Mutating a nanobody against a Desulfobotulus CoA-binding protein

The target is a CoA-binding domain-containing protein from Desulfobotulus: MGKGRILKSDGDIQLALKNAKTIAVLGMSPKEERDSNRVGKYMMAAGYDLIPVNPAKGEILGLAVQEKIEDLEPGSVDILDVFRKSEDVAGHVDGAIALKPKLVWMQLGVENMEAAERLMEAGIDVIMDKCIKVEHARLVV

The starting nanobody, numbered sequentially along its chain, is: QVQLQESGGGLVQAGGSLRLSCAASGSIFKNYIAGWYRQAPGKQREFVAISGKGRLLYAGSVKGRFTISRDNAKNTVYLQMNSLEPEDTAVYYCNVFNVRNDYWGQGTQVTVSA

Co-folded model of the target and the binder:
């Protein structure tokens, strides 16, 4: 069982985006003006199966909201897309490891090296401080 | 810049149908994704439908009754609304977006009477 890596090259990021089908968005807002909603809206429209994760109940963009990542079926998510403050990421690492995504993507302005190291030790690849929407538009479209 | 012109709203009795149109200026279909939102009085604007790249998505409340479509030659997005209910009463907004831009129309009123 190999350790995960921080993906930095355009080729690695492109391949991760092209191979993914399901994205869980931790911290997705129902408010259309928030970045987590705008990014989720783009990725859903680009063809990904999106799972909004937010303590609030209901639906976002026609999709049922899951309260927390611990409620998701392990192995069901290719990318865990994180909209949390850098200092709050550590609180989600155990749940992320249990979920077993191929990649944890920390959004633009979100960077936590200690969390990244724990994820990589568990075999999970990591991207930090990048907007998944911007990288998809640049590398896949 | 993309400019959006909505049309097709109006008053209709419950069970009826309407087709909304959103004509867009410029070349929108290579780089933009289109959708519809609505806002009832005193409520937040809510998602209705998105026409993406090979994917159509609908709010649970409208699935099976509404159909989004697009005509690339006319730079126009449509919302066919069937089996209308009074709770569908709202201002309907066309939305066109890409990675950099997010454009909204002025809205068109749909009123469904009992």
């Amino acid at each position: 069982m190999g350790k995960g890596r921080i993906l930095k090259s355009d080729g690695d990021i492109q391949l991760a985006l092209k191979n993914a089908k399901t994205i869980a968005v931790l911290g997705m807002s129902p408010k259309e003006e928030r970045d987590s909603n705008r990014v989720g809206k783009y990725m859903m429209a680009a063809g990904y199966d999106l799972i909004p994760v937010n303590p609030a109940k209901g639906e976002i963009l026609g999709l049922a909201v899951q309260e927390k990542i611990e409620d998701l079926e392990p192995g069901s998510v290719d990318i865990l897309d994180v909209f949390r403050k850098s200092e709050d990421v550590a609180g989600h690492v155990d749940g992320a490891i249990a979920l077993k995504p191929k990649l944890v993507w920390m959004q633009l302005g979100v960077e936590n090296m200690e969390a990244a190291e724990r994820l990589m030790e568990a075999g999970i690849d990591v991207i930090m401080d990048k907007c998944i929407k911007v990288e998809h538009a640049r590398l896949v479209v | 810049q993309v400019q959006l012109q909505e049309s097709g709203g109006g008053l209709v009795q419950a069970g009826g149908s309407l087709r909304l149109s959103c004509a867009a200026s410029g070349s929108i279909f290579k780089n933009y994704i289109a959708g519809w939102y609505r806002q009832a009085p005193g409520k937040q604007r809510e998602f209705v439908a998105i026409s993406g790249k090979g994917r159509l998505l609908y709010a649970g409340s409208v699935k099976g009754r509404f159909t989004i479509s697009r005509d690339n030659a006319k730079n126009t997005v449509y919302l066919q609304m069937n089996s209308l209910e009074p709770e569908d009463t709202a201002v309907y907004y066309c939305n066109v977006f890409n990675v950099r831009n997010d454009y909204w129309g002025q809205g068109t009123q749909v009123t469904v009477s009992a």

All structures and effects described here are unverified computational predictions, not measurements.

The first mutant is I50P+D102P. In the binder, I50 of CDR2 rests against the target's K41, and D102 of CDR3 forms salt bridges with its R38 and K41. Is the predicted affinity enhanced, reduced or unchanged?

Result: Greatly reduced, so the starting sequence remains the working design. The binder shifts, P50 meets the target's A45 and G47, and P102 finds no lasting partner. Lost charge pairing and proline's backbone constraints may both contribute.

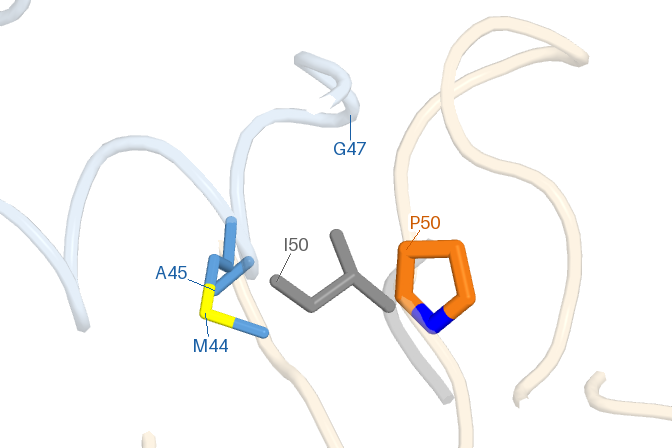
I50P near target M44, A45 and G47, with the old binder laid onto the new pose (old side chain gray, new orange, target blue). In every panel, a dashed line is a polar contact in that particular model; the discussion ignores those that don't recur across predictions.

In CDR2, R55 pairs with D49 on a target strand and hydrogen-bonds to the backbone of target G47 and Y48. In CDR3, F97 lies against the target's helical K41 and Y42. Would you expect R55Y+F97N to help the binder engage?

Result: No, it should hinder engagement severely. No reliable pose emerges, perhaps because a positive charge and an aromatic surface disappear together.

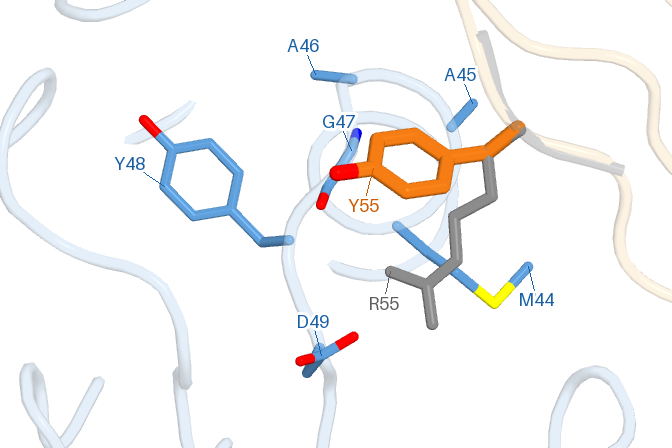
R55Y laid onto the earlier design's pose, beside target residues M44 to D49.

The binder's I33, in CDR1, touches target A45, while L57, in CDR2, touches target M44. Does I33W+L57I disrupt the association?

Result: Yes, the predicted association is weaker. W33 adds contact with target Y42 and a hydrogen bond to the A45 backbone, and I57 still reaches M44. However, the binder's D102 loses its salt bridge to R38, which may outweigh those gains.

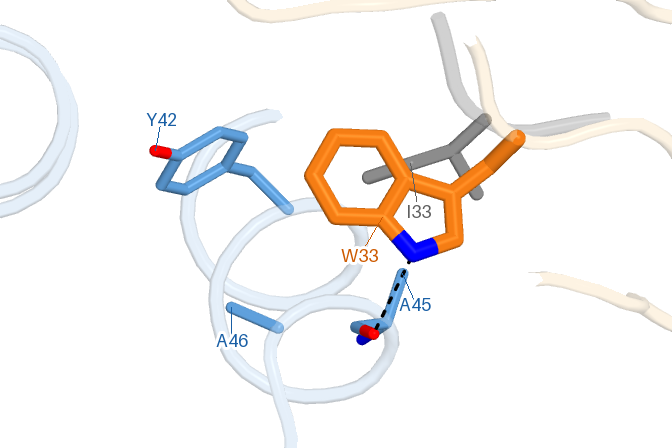
I33W with target Y42, A45 and A46.

I33K+F97I replaces binder residues that cover the target helix at A45 and at K41 and Y42, respectively. How would you classify its predicted effect on affinity?

Result: Strongly affinity-reducing, with no dependable pose. Lysine brings charge to a largely nonpolar patch, and isoleucine lacks phenylalanine's flat face, so either could be responsible.

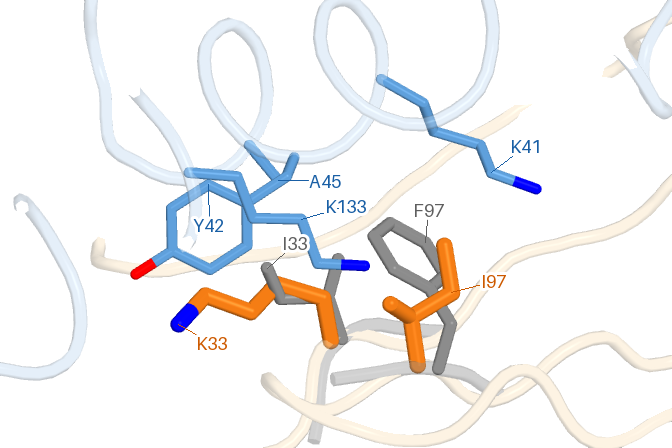
F97I and I33K with target K41, Y42, A45 and K133.

The binder's V99, in CDR3, nestles against K133, V134 and A137 on another target helix, and its backbone hydrogen-bonds to K133. L57 touches target M44. Should L57V+V99D help engagement?

Result: No, it should hinder it. V57 keeps M44 and D99 keeps the backbone bond, but contact with target V134 is lost, as is the D102 salt bridge to target R38. Aspartate probably suits this partly nonpolar site poorly.

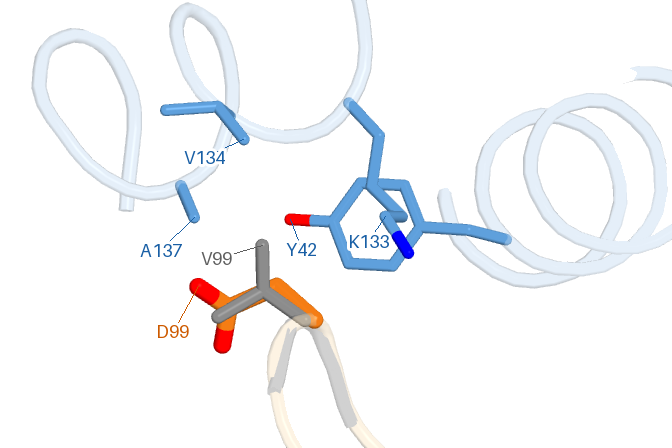
V99D with target Y42, K133, V134 and A137.

V99I+D102F changes the CDR3 valine beside target K133, V134 and A137, and the aspartate paired with target R38 and K41. Does it disrupt the association?

Result: Yes, association is predicted to suffer. I99 moves to the target's Y42, A45, A46 and V141, while F102 touches K41 without pairing with its charge. The binder's I50, L57 and N95 lose contacts, suggesting that the new packing unsettles the old.

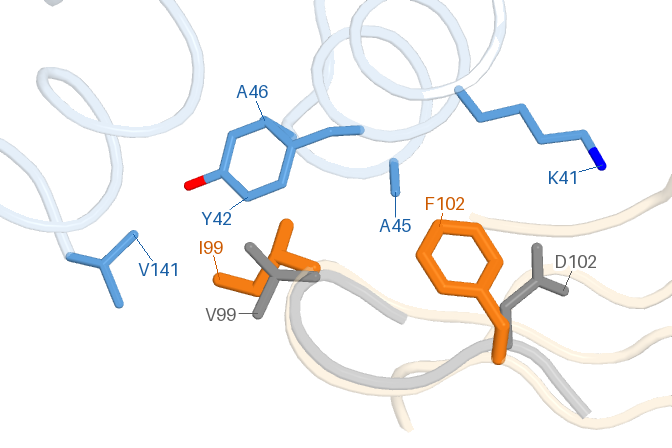
V99I and D102F near target K41, Y42, A45, A46 and V141, with the old binder laid onto the new pose.

In CDR2, G52 only grazes target A45, while the binder's D102 bridges to target R38 and K41. Is G52H+D102I predicted to raise affinity, lower it or leave it alone?

Result: To lower it sharply. The binder has no convincing placement. Histidine may not fit where glycine did, and isoleucine cannot form salt bridges.

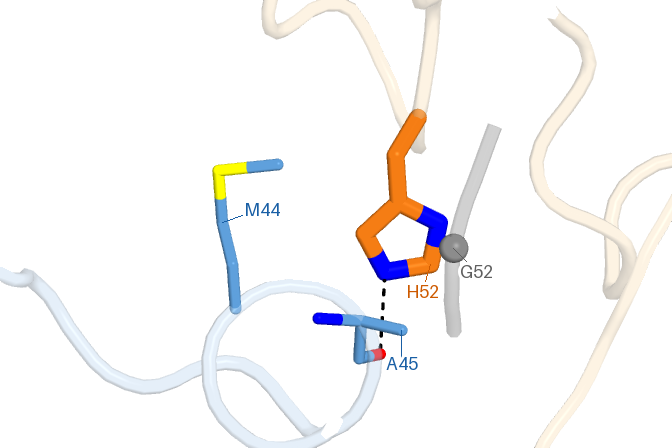
G52H with target M44 and A45.

R55T+V99L replaces the arginine that holds target G47, Y48 and D49, and the valine against the target's K133 helix. Would you expect it to help?

Result: No, it should hinder engagement greatly. T55 makes no stable contact, and L99 relocates to target Y42, A46 and V141. Threonine is probably too short, as well as uncharged, to stand in for arginine.

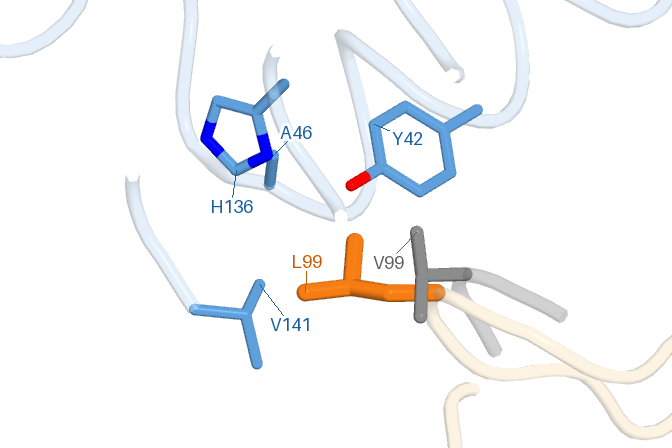
V99L near target Y42, A46, H136 and V141, with the old binder laid onto the new pose.

L57R+D102G alters the binder's contact with target M44 and its salt bridges to target R38 and K41. Is the association disrupted?

Result: Yes, severely, in the prediction. R57 touches target L63 instead of M44, and G102 has no steady partner. Giving up both nonpolar packing and charge pairing is the likely cost.

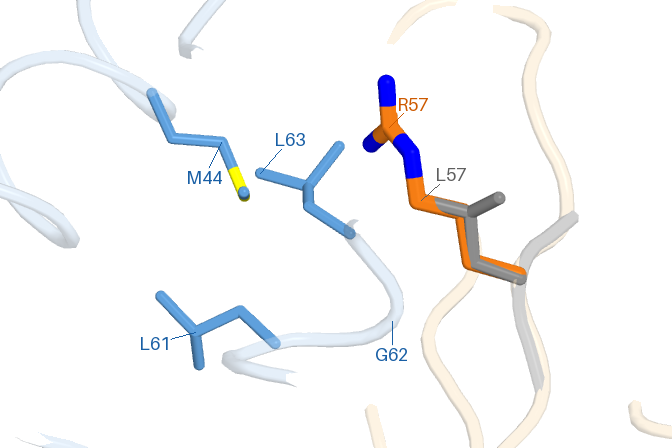
L57R near target M44, L61, G62 and L63, with the old binder laid onto the new pose.

In CDR3, N95 hydrogen-bonds to target K41, and V99 sits against target K133, V134 and A137. Which way does N95Q+V99G move the predicted affinity?

Result: Far downward. Q95 hardly reaches K41, and G99 retains only the backbone bond to K133. The longer amide may be misaligned, while glycine offers no side chain for packing.

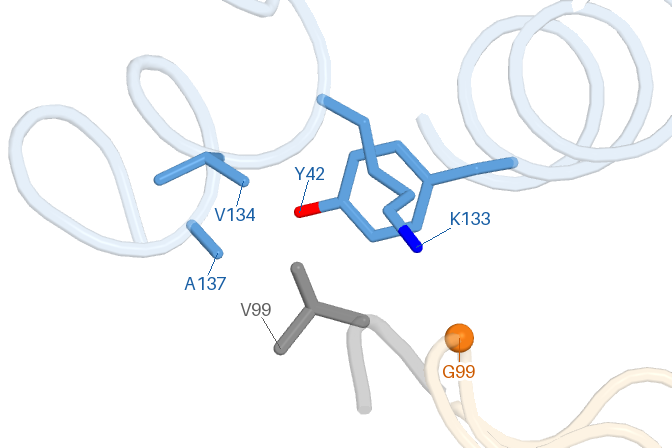
V99G with target Y42, K133, V134 and A137.

The backbone of K53, in CDR2, hydrogen-bonds to that of target A45, and nearby L57 touches target M44. Would you expect K53A+L57Y to help engagement?

Result: Yes, it should help, and this mutant becomes the working design. A53 keeps the backbone bond and adds contact with target A46. Y57 both packs against M44 and hydrogen-bonds to its backbone, and the binder's framework Y37 gains a bond to target K41. Tyrosine's ring and hydroxyl plausibly suit this site, though the two mutations share the credit.

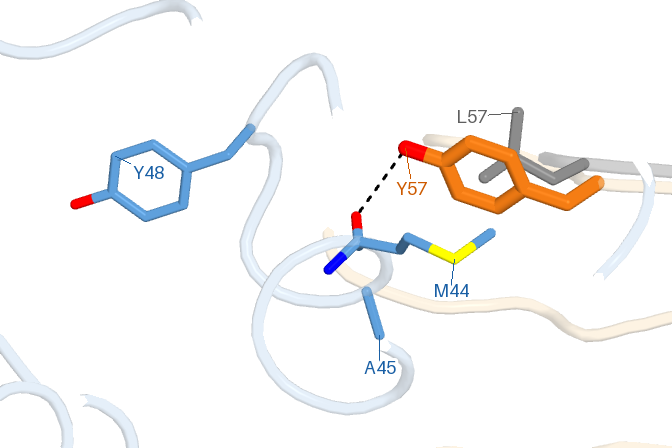
L57Y with target M44, A45 and Y48.

In the working design, R55 contacts target G47 and D49, and F97 covers target K41 and Y42. Does R55Y+F97W disrupt the association?

Result: Yes, the predicted disruption is large, and no trustworthy pose is found. Keeping a ring at position 97 is not enough. The lost salt bridge to D49 or tryptophan's bulk could explain it.

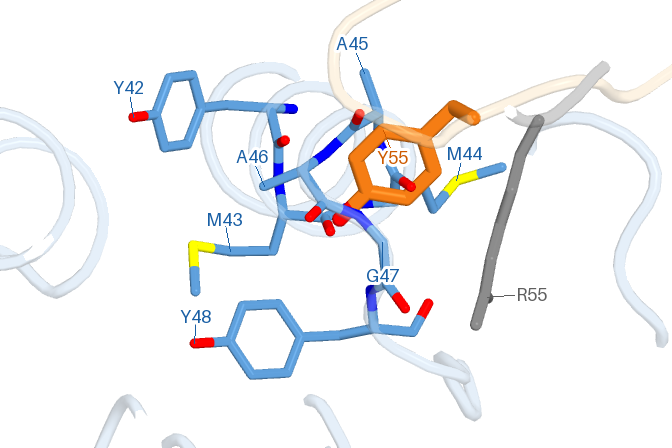
R55Y laid onto the earlier design's pose, beside target residues Y42 to Y48.

A53L+V99A changes the CDR2 alanine beside target A45 and A46, and the CDR3 valine beside target K133, V134 and A137. Is it predicted to be affinity-enhancing, affinity-reducing or neutral?

Result: Affinity-enhancing, and both mutations join the working design. The backbone bonds at both positions survive, A99 now touches target Y42 and K133, and the binder's Y37 settles against target K41. A lone methyl group may fit well between the helices, but the contacts do not clearly explain the gain.

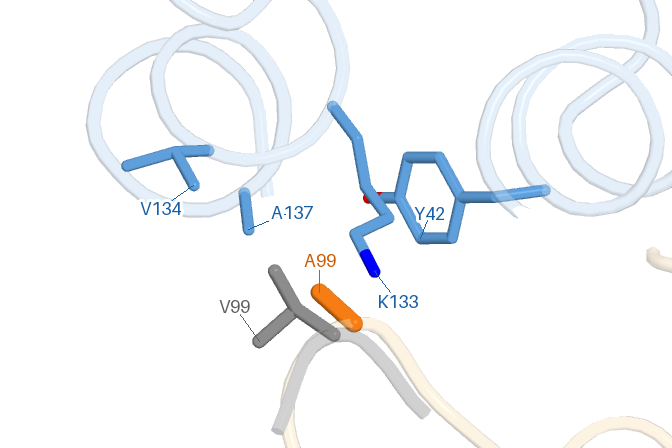
V99A with target Y42, K133, V134 and A137.

The binder's I33 touches target A45, while R100, in CDR3, has no consistent partner. Should I33F+R100Y help the binder engage?

Result: Yes, it should, and the working design takes both mutations. F33 spreads across target Y42, A45 and A46, while Y100 covers V134 and A137, which position 99 had vacated. The framework's R45 loses its packing against target E32, but the two rings probably compensate by burying nonpolar surface.

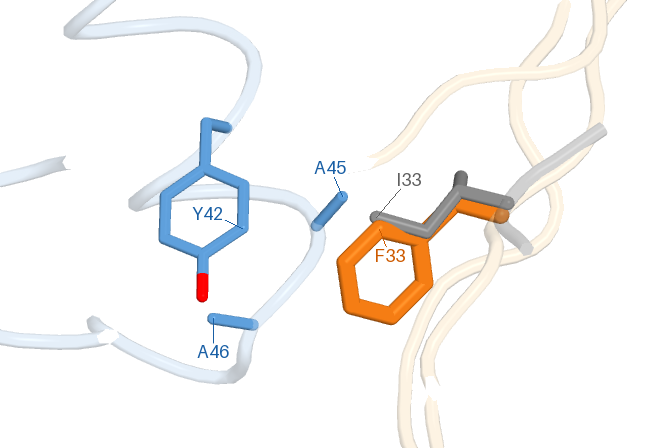
I33F with target Y42, A45 and A46.

In CDR2, I50 leans on target K41, and Y57 holds target M44 through packing and a hydrogen bond. Does I50Y+Y57D disrupt the association?

Result: Yes, it is predicted to weaken drastically, leaving the pose uncertain. Tyrosine may crowd position 50, and aspartate cannot replace a ring against methionine.

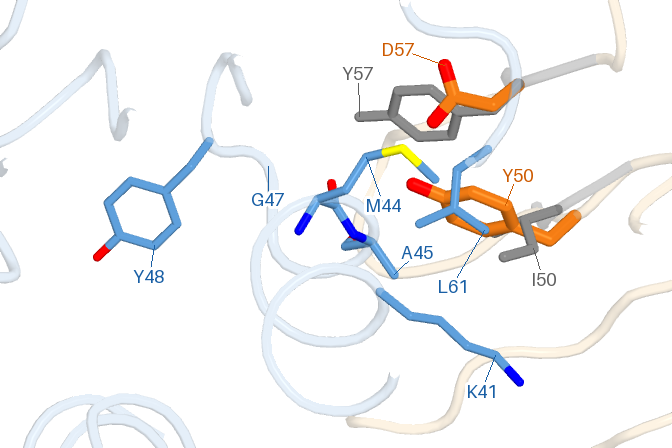
I50Y and Y57D laid onto the earlier design's pose, near target K41, M44, A45, G47, Y48 and L61.

R55F+A99L replaces the arginine paired with target D49 and the alanine against target Y42 and K133. How would you classify its predicted effect on affinity?

Result: Strongly affinity-reducing. F55 touches target G47 but forms no salt bridge. L99 reaches target K133, V134 and A137, yet the binder's F33, Y37 and G60 each lose an interaction. The missing charge and the added bulk are both plausible causes.

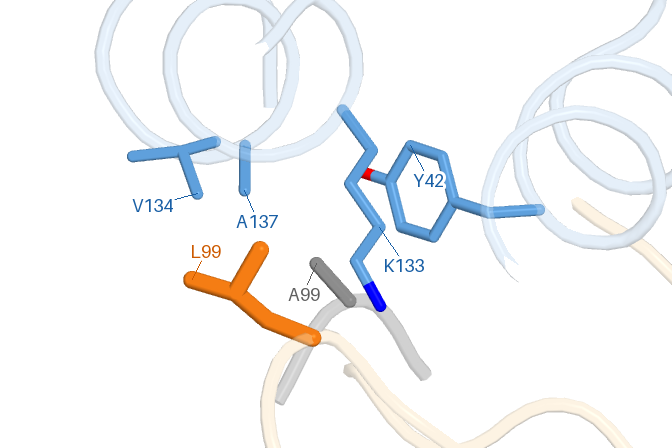
A99L with target Y42, K133, V134 and A137.

The best design carries I33F+K53L+L57Y+V99A+R100Y and is predicted to bind far better than the start, with a confidently modelled interface: QVQLQESGGGLVQAGGSLRLSCAASGSIFKNYFAGWYRQAPGKQREFVAISGLGRLYYAGSVKGRFTISRDNAKNTVYLQMNSLEPEDTAVYYCNVFNAYNDYWGQGTQVTVSA

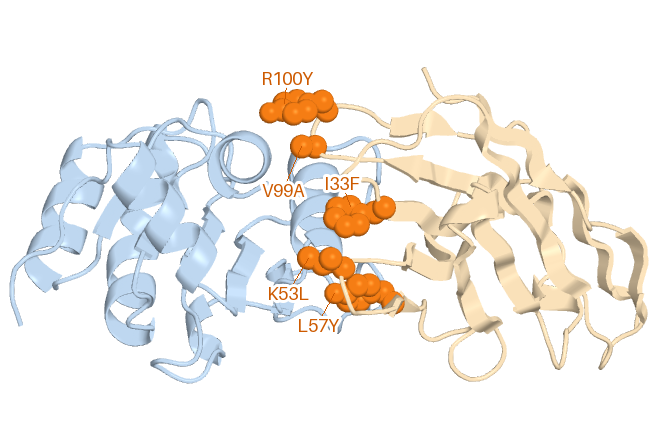
The final complex, with the target pale blue, the binder pale orange and the side chains that differ from the start as orange spheres.

The predictions favor a binder that covers the target's K41 to A46 helix with rings and nonpolar side chains: F33 over Y42, A45 and A46, F97 against K41 and A45, I50 against K41, and Y57 against M44. Binder position 53 bonds to A45 through its backbone and accepts alanine or leucine. At the other target helix, they favor a small A99 beside K133 and an aromatic Y100 over V134 and A137.

Polar partners complete the modelled interface. The binder's N95 and Y37 hydrogen-bond to target K41, R55 pairs with target D49, and R45 pairs with target E32. The framework's F47 and G60 meet the target loop at L61 and E59.

The predictions argue against removing R55, replacing I50 or F97, putting charge at positions 33 or 57, and enlarging position 99 or reducing it to glycine. Every mutant that replaces D102 also fares worse, although that residue shows no steady contact in the final complex. Since all mutations come in pairs, these preferences are inferences and do not isolate any single residue's effect.